The target is phosphoribosylformylglycinamidine synthase subunit PurS, from Halobacteria.

Target sequence: MAAYTASVTVRLKPGVLDPEAETTKRALERLDFELEGLRSADRFEIDMEAMSADAAADRADAMATRLLANPTIHDYTVEVDPAETKPTQAEPTSADPASVDPTDADPASEVPEEETPR

Starting antibody Fv, numbered sequentially along each chain: VH: EVQLVESGGGLVQPGGSLRLSCAASGFTFSDFLMHWVRQAPGKGLEWVAYIYPSNGDTSYADSVKGRFTISADTSKNTAYLQMNSLRAEDTAVYYCARSRVATGSGINYWGQGTLVTVSS VL: DIQMTQSPSSLSASVGDRVTITCRASQSFDFGVAWYQQKPGKAPKLLIYSASRLRSGVPSRFSGSRSGTDFTLTISSLQPEDFATYYCQQSYGGVYTFGQGTKVEIK

Modelled complex:
């Protein structure tokens, strides 16, 4: 088991009306921005443990087909990366997320890497 | 341990019919697309069709529309390809394959293939 | 209806060579492609998905990239087990299209 973050990006299929995007486009034009088009997407970043990146991707895909997207009107993508940065919230073991060093993403010795739940 | 096992290939005359089967195991069958992909001798890969067993959505290559029907039986974890009005150019190894539903994810598991020969 | 034109159709290379294979889409689309390796008598194997994501267990000498409608598979240092035929594939609009293939042969 290893920790992964799956990124699921959901957008409407071509030809499906997107009234929110059109409203946003018109608002930007009223602010004097020139644009040829506007599209929006929902992005979910899901932290999970899996046996491999492929297994994590399979699970995230299932989450998308069952809940996060409607395959009839949406296209979506799934991308998985190792979760090597500060762990999330609800991890019962300990600690809040580490702050990001402006010069480097690595935690300094002053901030233990293992202050997980990272 | 995803496994896909094709069966039903063989020799058939032009105009004939054949049904291929793909027995699937090691994953939740209804969560993924099931594909047929074929490869004529000495040629490249040609996608044939997919089905999403969860809702029955299908898609077909233009070369087989109206002649081939993909289906799935979720109680048996099996996908099928009914091939009708067969032509010599349908001669190929037919692979059963599985992909995620997500666009761009690729076809990550493949069977060993079953040979279909259409000759007069 | 997006076509994928793959080049070259074949190439000869030596162990240690850097190999580049290109696949060009007939139209622009927002999603990446997949790359496959196939050896004679075997089913294809997925190497790369979403243009640049390596499948688990694929050696890091394989990489994928995109520039507009051009997609590239690169093998940074060719190994003896890499002599095979390579295919790109797109799935935009629910229609799957493979490139014609590129055979990589030993020089």
């Amino acid at each position: 088991m290893a920790a992964y973050t799956a990124s699921v990006t959901v957008r409407l299929k071509p030809g499906v009306l997107d009234p929110e995007a059109e409203t946003t486009k018109r608002a930007l034009e009223r602010l004097d921005f020139e644009l040829e088009g506007l599209r929006s997407a929902d992005r979910f970043e899901i932290d999970m443990e899996a046996m491999s990146a492929d297994a994590a991707a399979d699970r995230a895909d299932a989450m998308a087909t069952r809940l996060l997207a409607n395959p009839t009107i949406h296209d979506y993508t799934v991308e998985v990366d190792p979760a090597e940065t500060k762990p999330t919230q609800a991890e019962p073991t300990s600690a809040d997320p580490a702050s990001v060093d402006p010069t480097d993403a690595d935690p300094a010795s002053e901030v233990p890497e293992e202050e997980t739940p990272r | 341990e995803v496994q896909l096992v094709e069966s039903g290939g063989g020799l058939v005359q032009p105009g004939g019919s054949l049904r291929l089967s793909c027995a699937a195991s090691g994953f939740t069958f209804s969560d993924f697309l099931m594909h047929w992909v074929r490869q004529a001798p000495g040629k490249g890969l040609e996608w044939v069709a997919y089905i999403y067993p969860s809702n029955g959505d299908t898609s077909y290559a233009d070369s087989v529309k109206g002649r081939f029907t993909i289906s799935a039986d979720t109680s048996k974890n099996t996908a099928y390809l009914q091939m009708n009005s067969l032509r010599a150019e349908d001669t190929a190894v037919y692979y059963c394959a599985r992909s995620r539903v997500a666009t761009g994810s690729g076809i990550n598991y493949w069977g060993q293939g079953t040979l279909v020969t259409v000759s007069s | 209806d997006i076509q994928m034109t793959q080049s070259p159709s074949s190439l000869s290379a030596s162990v240690g060579d850097r190999v580049t294979i290109t696949c060009r889409a007939s139209q622009s689309f927002d999603f990446g492609v997949a790359w496959y390796q196939q050896k004679p008598g075997k089913a294809p194997k997925l190497l790369i998905y979403s243009a640049s994501r390596l499948r688990s267990g694929v050696p890091s000498r394989f990489s994928g990239s995109r520039s507009g409608t051009d997609f590239t598979l690169t093998i940074s240092s060719l190994q003896p087990e890499d002599f095979a035929t390579y295919y790109c594939q797109q799935s935009y609009g629910g229609v799957y299209t493979f490139g014609q293939g590129t055979k990589v042969e030993i020089k």

All structures and outcomes here are predictions, and none comes from measurement.

What does VL S56N do to a CDR-L2 serine that hydrogen-bonds to the backbone of the target's Asp54? Predicted binding stays about level with the starting design, which remains the running best. Asn56 finds no lasting contact, and VL Arg53 stops packing against the target's Glu79, so both interactions seem dispensable here.

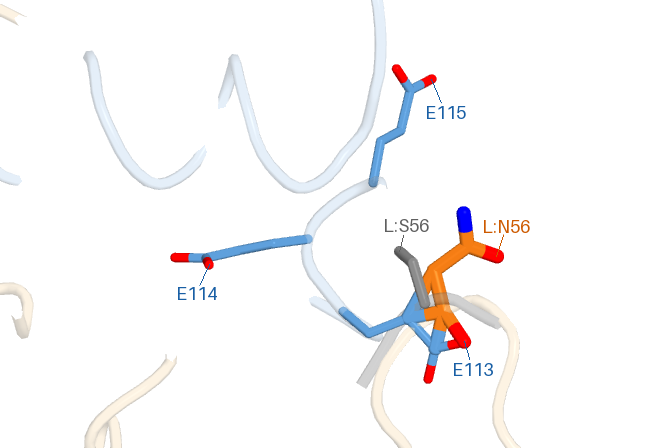
VL S56N near the target's Glu113, Glu114 and Glu115, with the old binder laid onto the new pose (old side chain gray, new one orange, target residues blue). The close-ups each come from a single predicted structure, whose polar contacts are dashed; the discussion ignores those that don't recur across predictions.

How does VL Y49S fare, replacing a framework tyrosine with no consistent target contact? The variant scores alongside the running best and is not kept. Ser49 also stays clear of the target. A salt bridge from VL Asp30 to the target's Arg11 disappears, apparently at little cost.

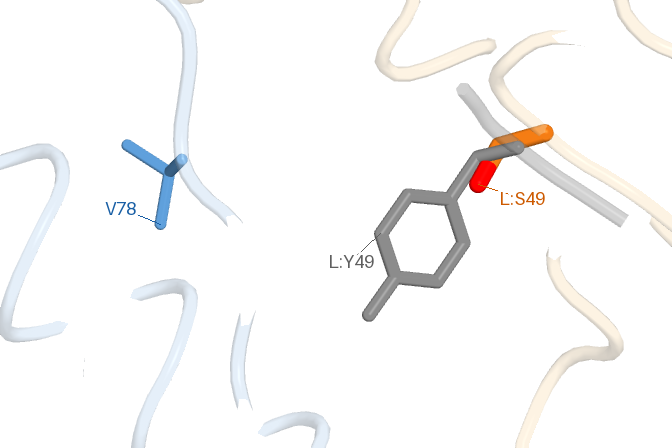
VL Y49S beside the target's Val78.

What happens with VH R100Y? In CDR-H3, Arg100 forms salt bridges with the target's Asp54 and Asp58, hydrogen-bonds to the Asp54 backbone and lies against Ala57 and Asp61. The variant is far less likely to bind, by the model, and has no reliable placement on the target. A neutral ring presumably cannot replace a positive charge on this acidic helix.

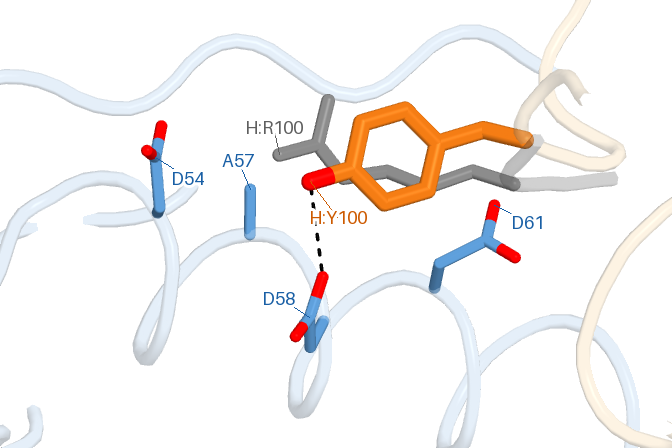
VH R100Y with the target's Asp54, Ala57, Asp58 and Asp61.

What follows from VL R53K, where the CDR-L2 arginine rests on the target's Glu79 and forms salt bridges with Glu79 and Asp81? Predicted binding hardly changes, so the running best stands. Lys53 keeps the packing and the Asp81 bridge, while the pose shifts and VH Arg100 settles against the target's Asp58. The Glu79 bridge appears optional.

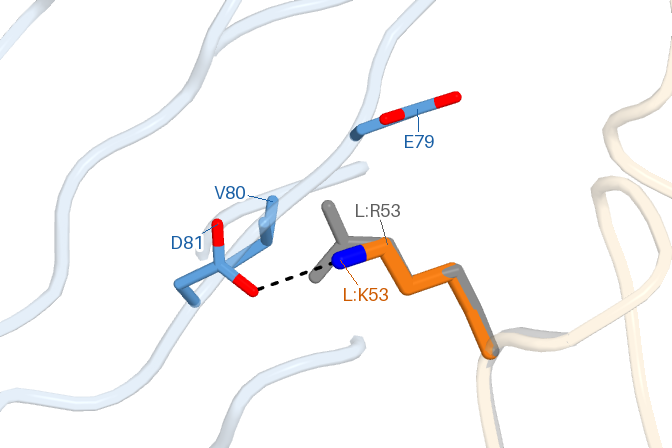
VL R53K with the target's Glu79, Val80 and Asp81, the old binder laid onto the new pose.

How does VL S56K compare with the serine and its hydrogen bond to the target's Asp54 backbone? The variant underperforms the running best in silico. Lys56 only grazes the target's Ser52, Asp54 and Glu113, and VL Arg53 no longer packs on Glu79. Asparagine lost the same interactions harmlessly, so lysine's length or charge is the likelier cause.

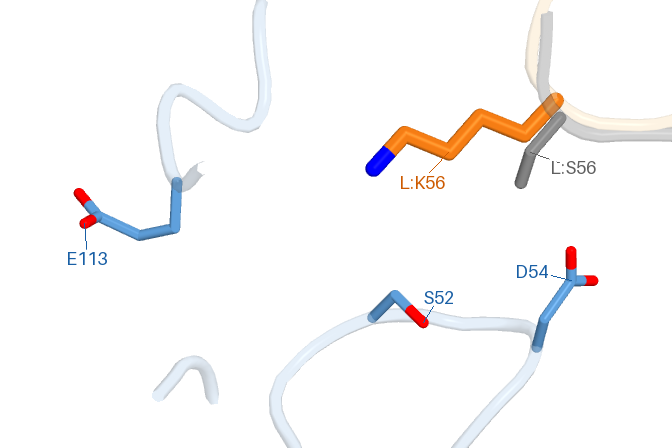
VL S56K with the target's Ser52, Asp54 and Glu113.

What comes of VL R53Q, which removes the charge pairing with the target's Glu79 and Asp81? The variant is expected to bind about as well as the running best and is not adopted. Gln53 still rests on Glu79 and hydrogen-bonds to the backbone of the target's Val80. A long polar side chain seems sufficient, charged or not.

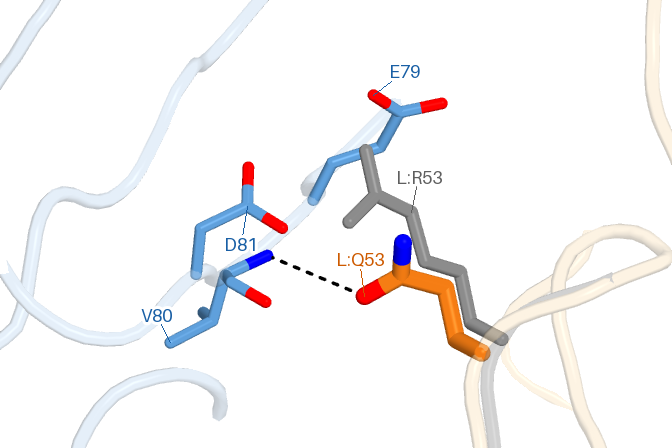
VL R53Q with the target's Glu79, Val80 and Asp81.

What is the effect of VH A102P? This CDR-H3 alanine hydrogen-bonds through its backbone to the target's Asp61 and nestles against Tyr76, Thr77 and Val78. Predicted binding is much weaker, and no trustworthy pose emerges. Proline lacks a backbone NH to donate and restricts the loop's shape, either of which could explain the loss.

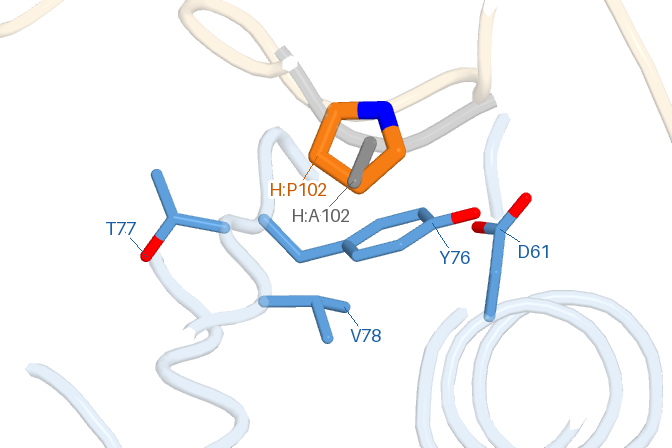
VH A102P with the target's Asp61, Tyr76, Thr77 and Val78.

Where does VL S56R lead, with arginine replacing the serine that bonds to the target's Asp54 backbone? It scores below the running best. Arg56 merely brushes the target's Met51, Ser52 and Asp54. As with lysine, no salt bridge forms, suggesting that a long positive side chain fits poorly despite the nearby acid.

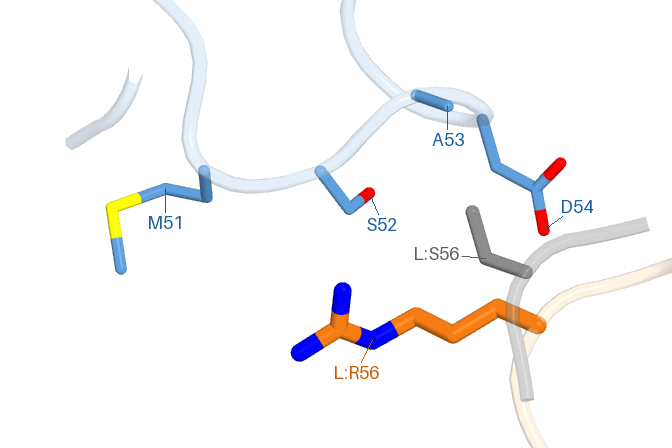
VL S56R with the target's Met51, Ser52, Ala53 and Asp54.

What does VH Y52H change, given that this CDR-H2 tyrosine packs against the target's Thr65 and hydrogen-bonds to it? The variant outperforms the starting design in silico and becomes the running best. The pose shifts, and His52 sits against the target's Pro71 instead. VH Asp31 gains packing on Ala62, and the VL Ser56 backbone gains a hydrogen bond to Asp54. Meanwhile, VH Val101 leaves Thr65 and VL Asp30 loses its bridge to Arg11. The smaller ring may let the whole antibody seat more comfortably.

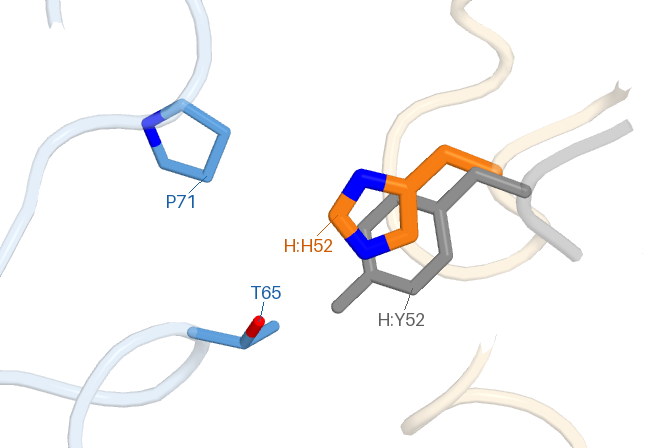
VH Y52H with the target's Thr65 and Pro71.

With His52 in place, how does VH R100K compare with the arginine that bridges the target's Asp54 and Asp58? It is expected to be a far weaker binder, and its position on the target is uncertain. Charge alone seems insufficient: arginine's broad, flat guanidinium group can serve several hydrogen-bond acceptors in a way lysine's single amine probably cannot.

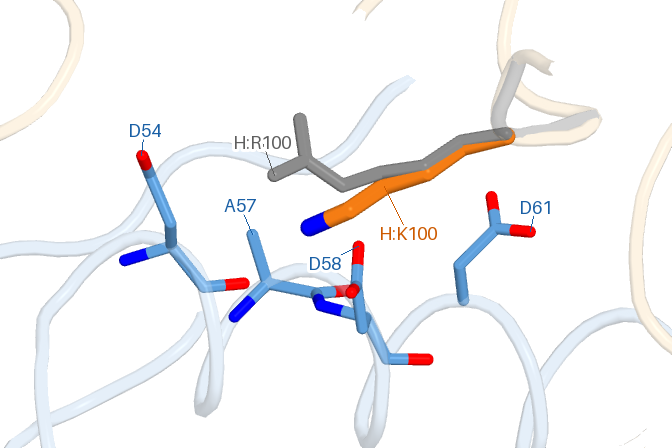
VH R100K with the target's Asp54, Ala57, Asp58 and Asp61, the variant laid onto the earlier design's pose.

And what of VH R100D, which reverses the charge paired with the target's Asp54 and Asp58? This variant scores far below the running best, with no dependable pose. Repulsion may contribute, but tyrosine and lysine also do badly, so losing arginine's particular reach and bonding is the likely common cause.

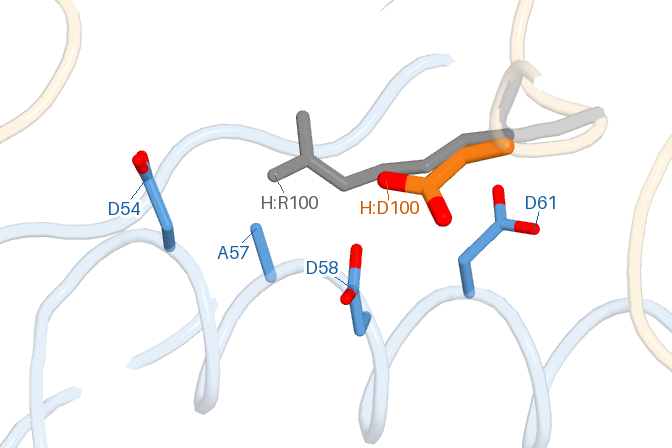
VH R100D with the target's Asp54, Ala57, Asp58 and Asp61, the variant laid onto the earlier design's pose.

How does VH H52W alter matters where histidine rests on the target's Pro71? Predicted binding is weaker than for the running best. Trp52 touches both Thr65 and Pro71, and in the shifted pose VH Val101 returns to Thr65 while VL Arg53 loses a hydrogen bond to the target's Val80 backbone. Both tyrosine and tryptophan trail histidine, which suggests that a compact ring matters more than extra contact.

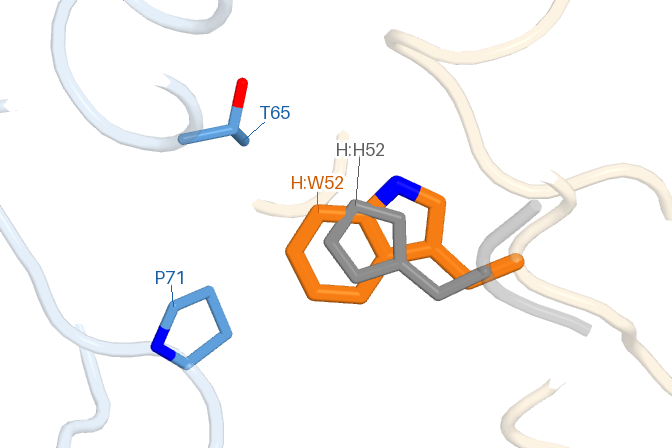
VH H52W with the target's Thr65 and Pro71.

What results from VH N55T, at a CDR-H2 asparagine that only skims the target's Pro71? By the model, the variant is about as likely to bind as the running best, which stays unchanged. Thr55 makes no persistent contact, so this position probably contributes little.

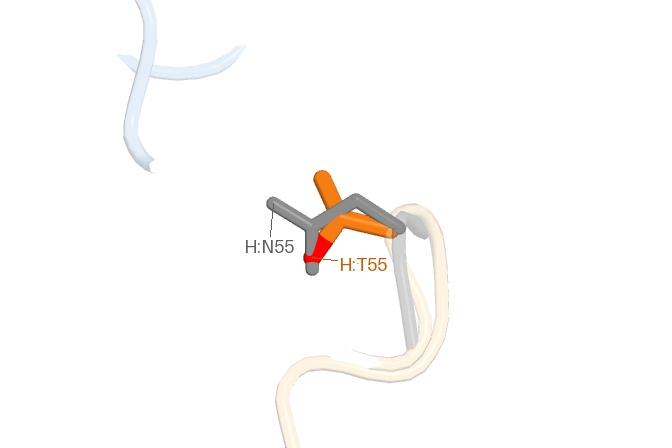
VH N55T, the old binder laid onto the new pose, with no target residue close enough to draw.

What does VL A51D do at a CDR-L2 alanine that has no regular contact with the target? The variant scores above the running best and takes its place, with VH His52 retained. Asp51 makes no regular contact either, although VH Thr103 now packs against the target's Asp75. The contacts do not clearly explain the gain, which may reflect an indirect effect on neighboring loops.

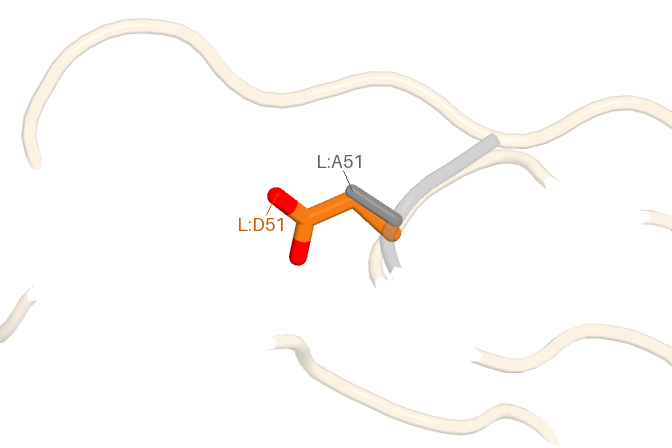
VL A51D, with no target residue close enough to draw.

What happens under VH D31Y, where the CDR-H1 aspartate packs on the target's Ala62 and forms a salt bridge with Arg66? The variant underperforms the running best in silico by a wide margin. Tyr31 lies against both residues and hydrogen-bonds to Arg66, but a bulky neutral ring appears to be a poor substitute for the charge pair.

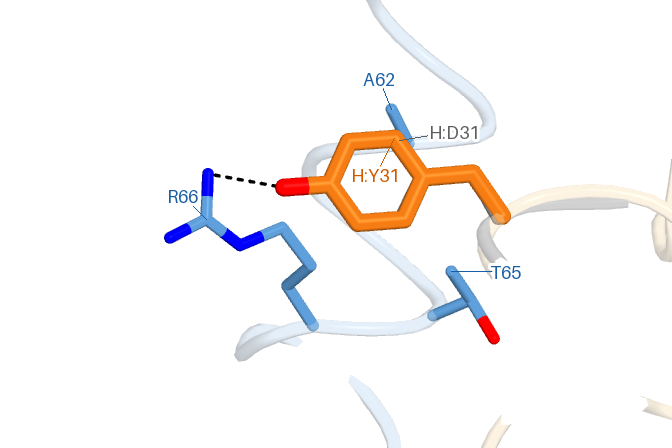
VH D31Y with the target's Ala62, Thr65 and Arg66.

The best design overall carries VH Y52H + VL A51D. It is expected to be a much stronger binder than the starting design, though its modelled interface carries only moderate confidence.

Final sequence: VH: EVQLVESGGGLVQPGGSLRLSCAASGFTFSDFLMHWVRQAPGKGLEWVAYIHPSNGDTSYADSVKGRFTISADTSKNTAYLQMNSLRAEDTAVYYCARSRVATGSGINYWGQGTLVTVSS VL: DIQMTQSPSSLSASVGDRVTITCRASQSFDFGVAWYQQKPGKAPKLLIYSDSRLRSGVPSRFSGSRSGTDFTLTISSLQPEDFATYYCQQSYGGVYTFGQGTKVEIK

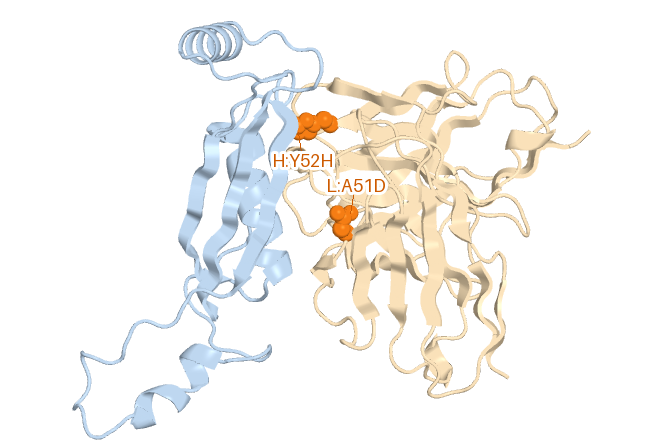
The whole final complex, with the target pale blue, the binder pale orange and the side chains of VH Y52H + VL A51D as orange spheres.

The predictions favor a binder that meets the target's acidic helix with arginine. VH Arg100 spans Asp54 and Asp58, supported by VH Arg98 at Asp58 and VL Arg55 at Asp54. The backbone of VH Val101, Ala102 and Thr103 hydrogen-bonds to the target's Asp61 and Tyr76, and alanine at 102 suits the fit against the strand. Farther along, the model prefers aspartate at VH 31 opposite Arg66 and a compact histidine at VH 52 against Pro71.

On VL, the predictions favor aspartate at 51, for unclear reasons, and a short polar residue at 56. Position 53 accepts arginine, lysine or glutamine against the target's Glu79. They argue against replacing VH Arg100, even with lysine, and against proline at VH 102, tyrosine at VH 31, large rings at VH 52 and long positive side chains at VL 56.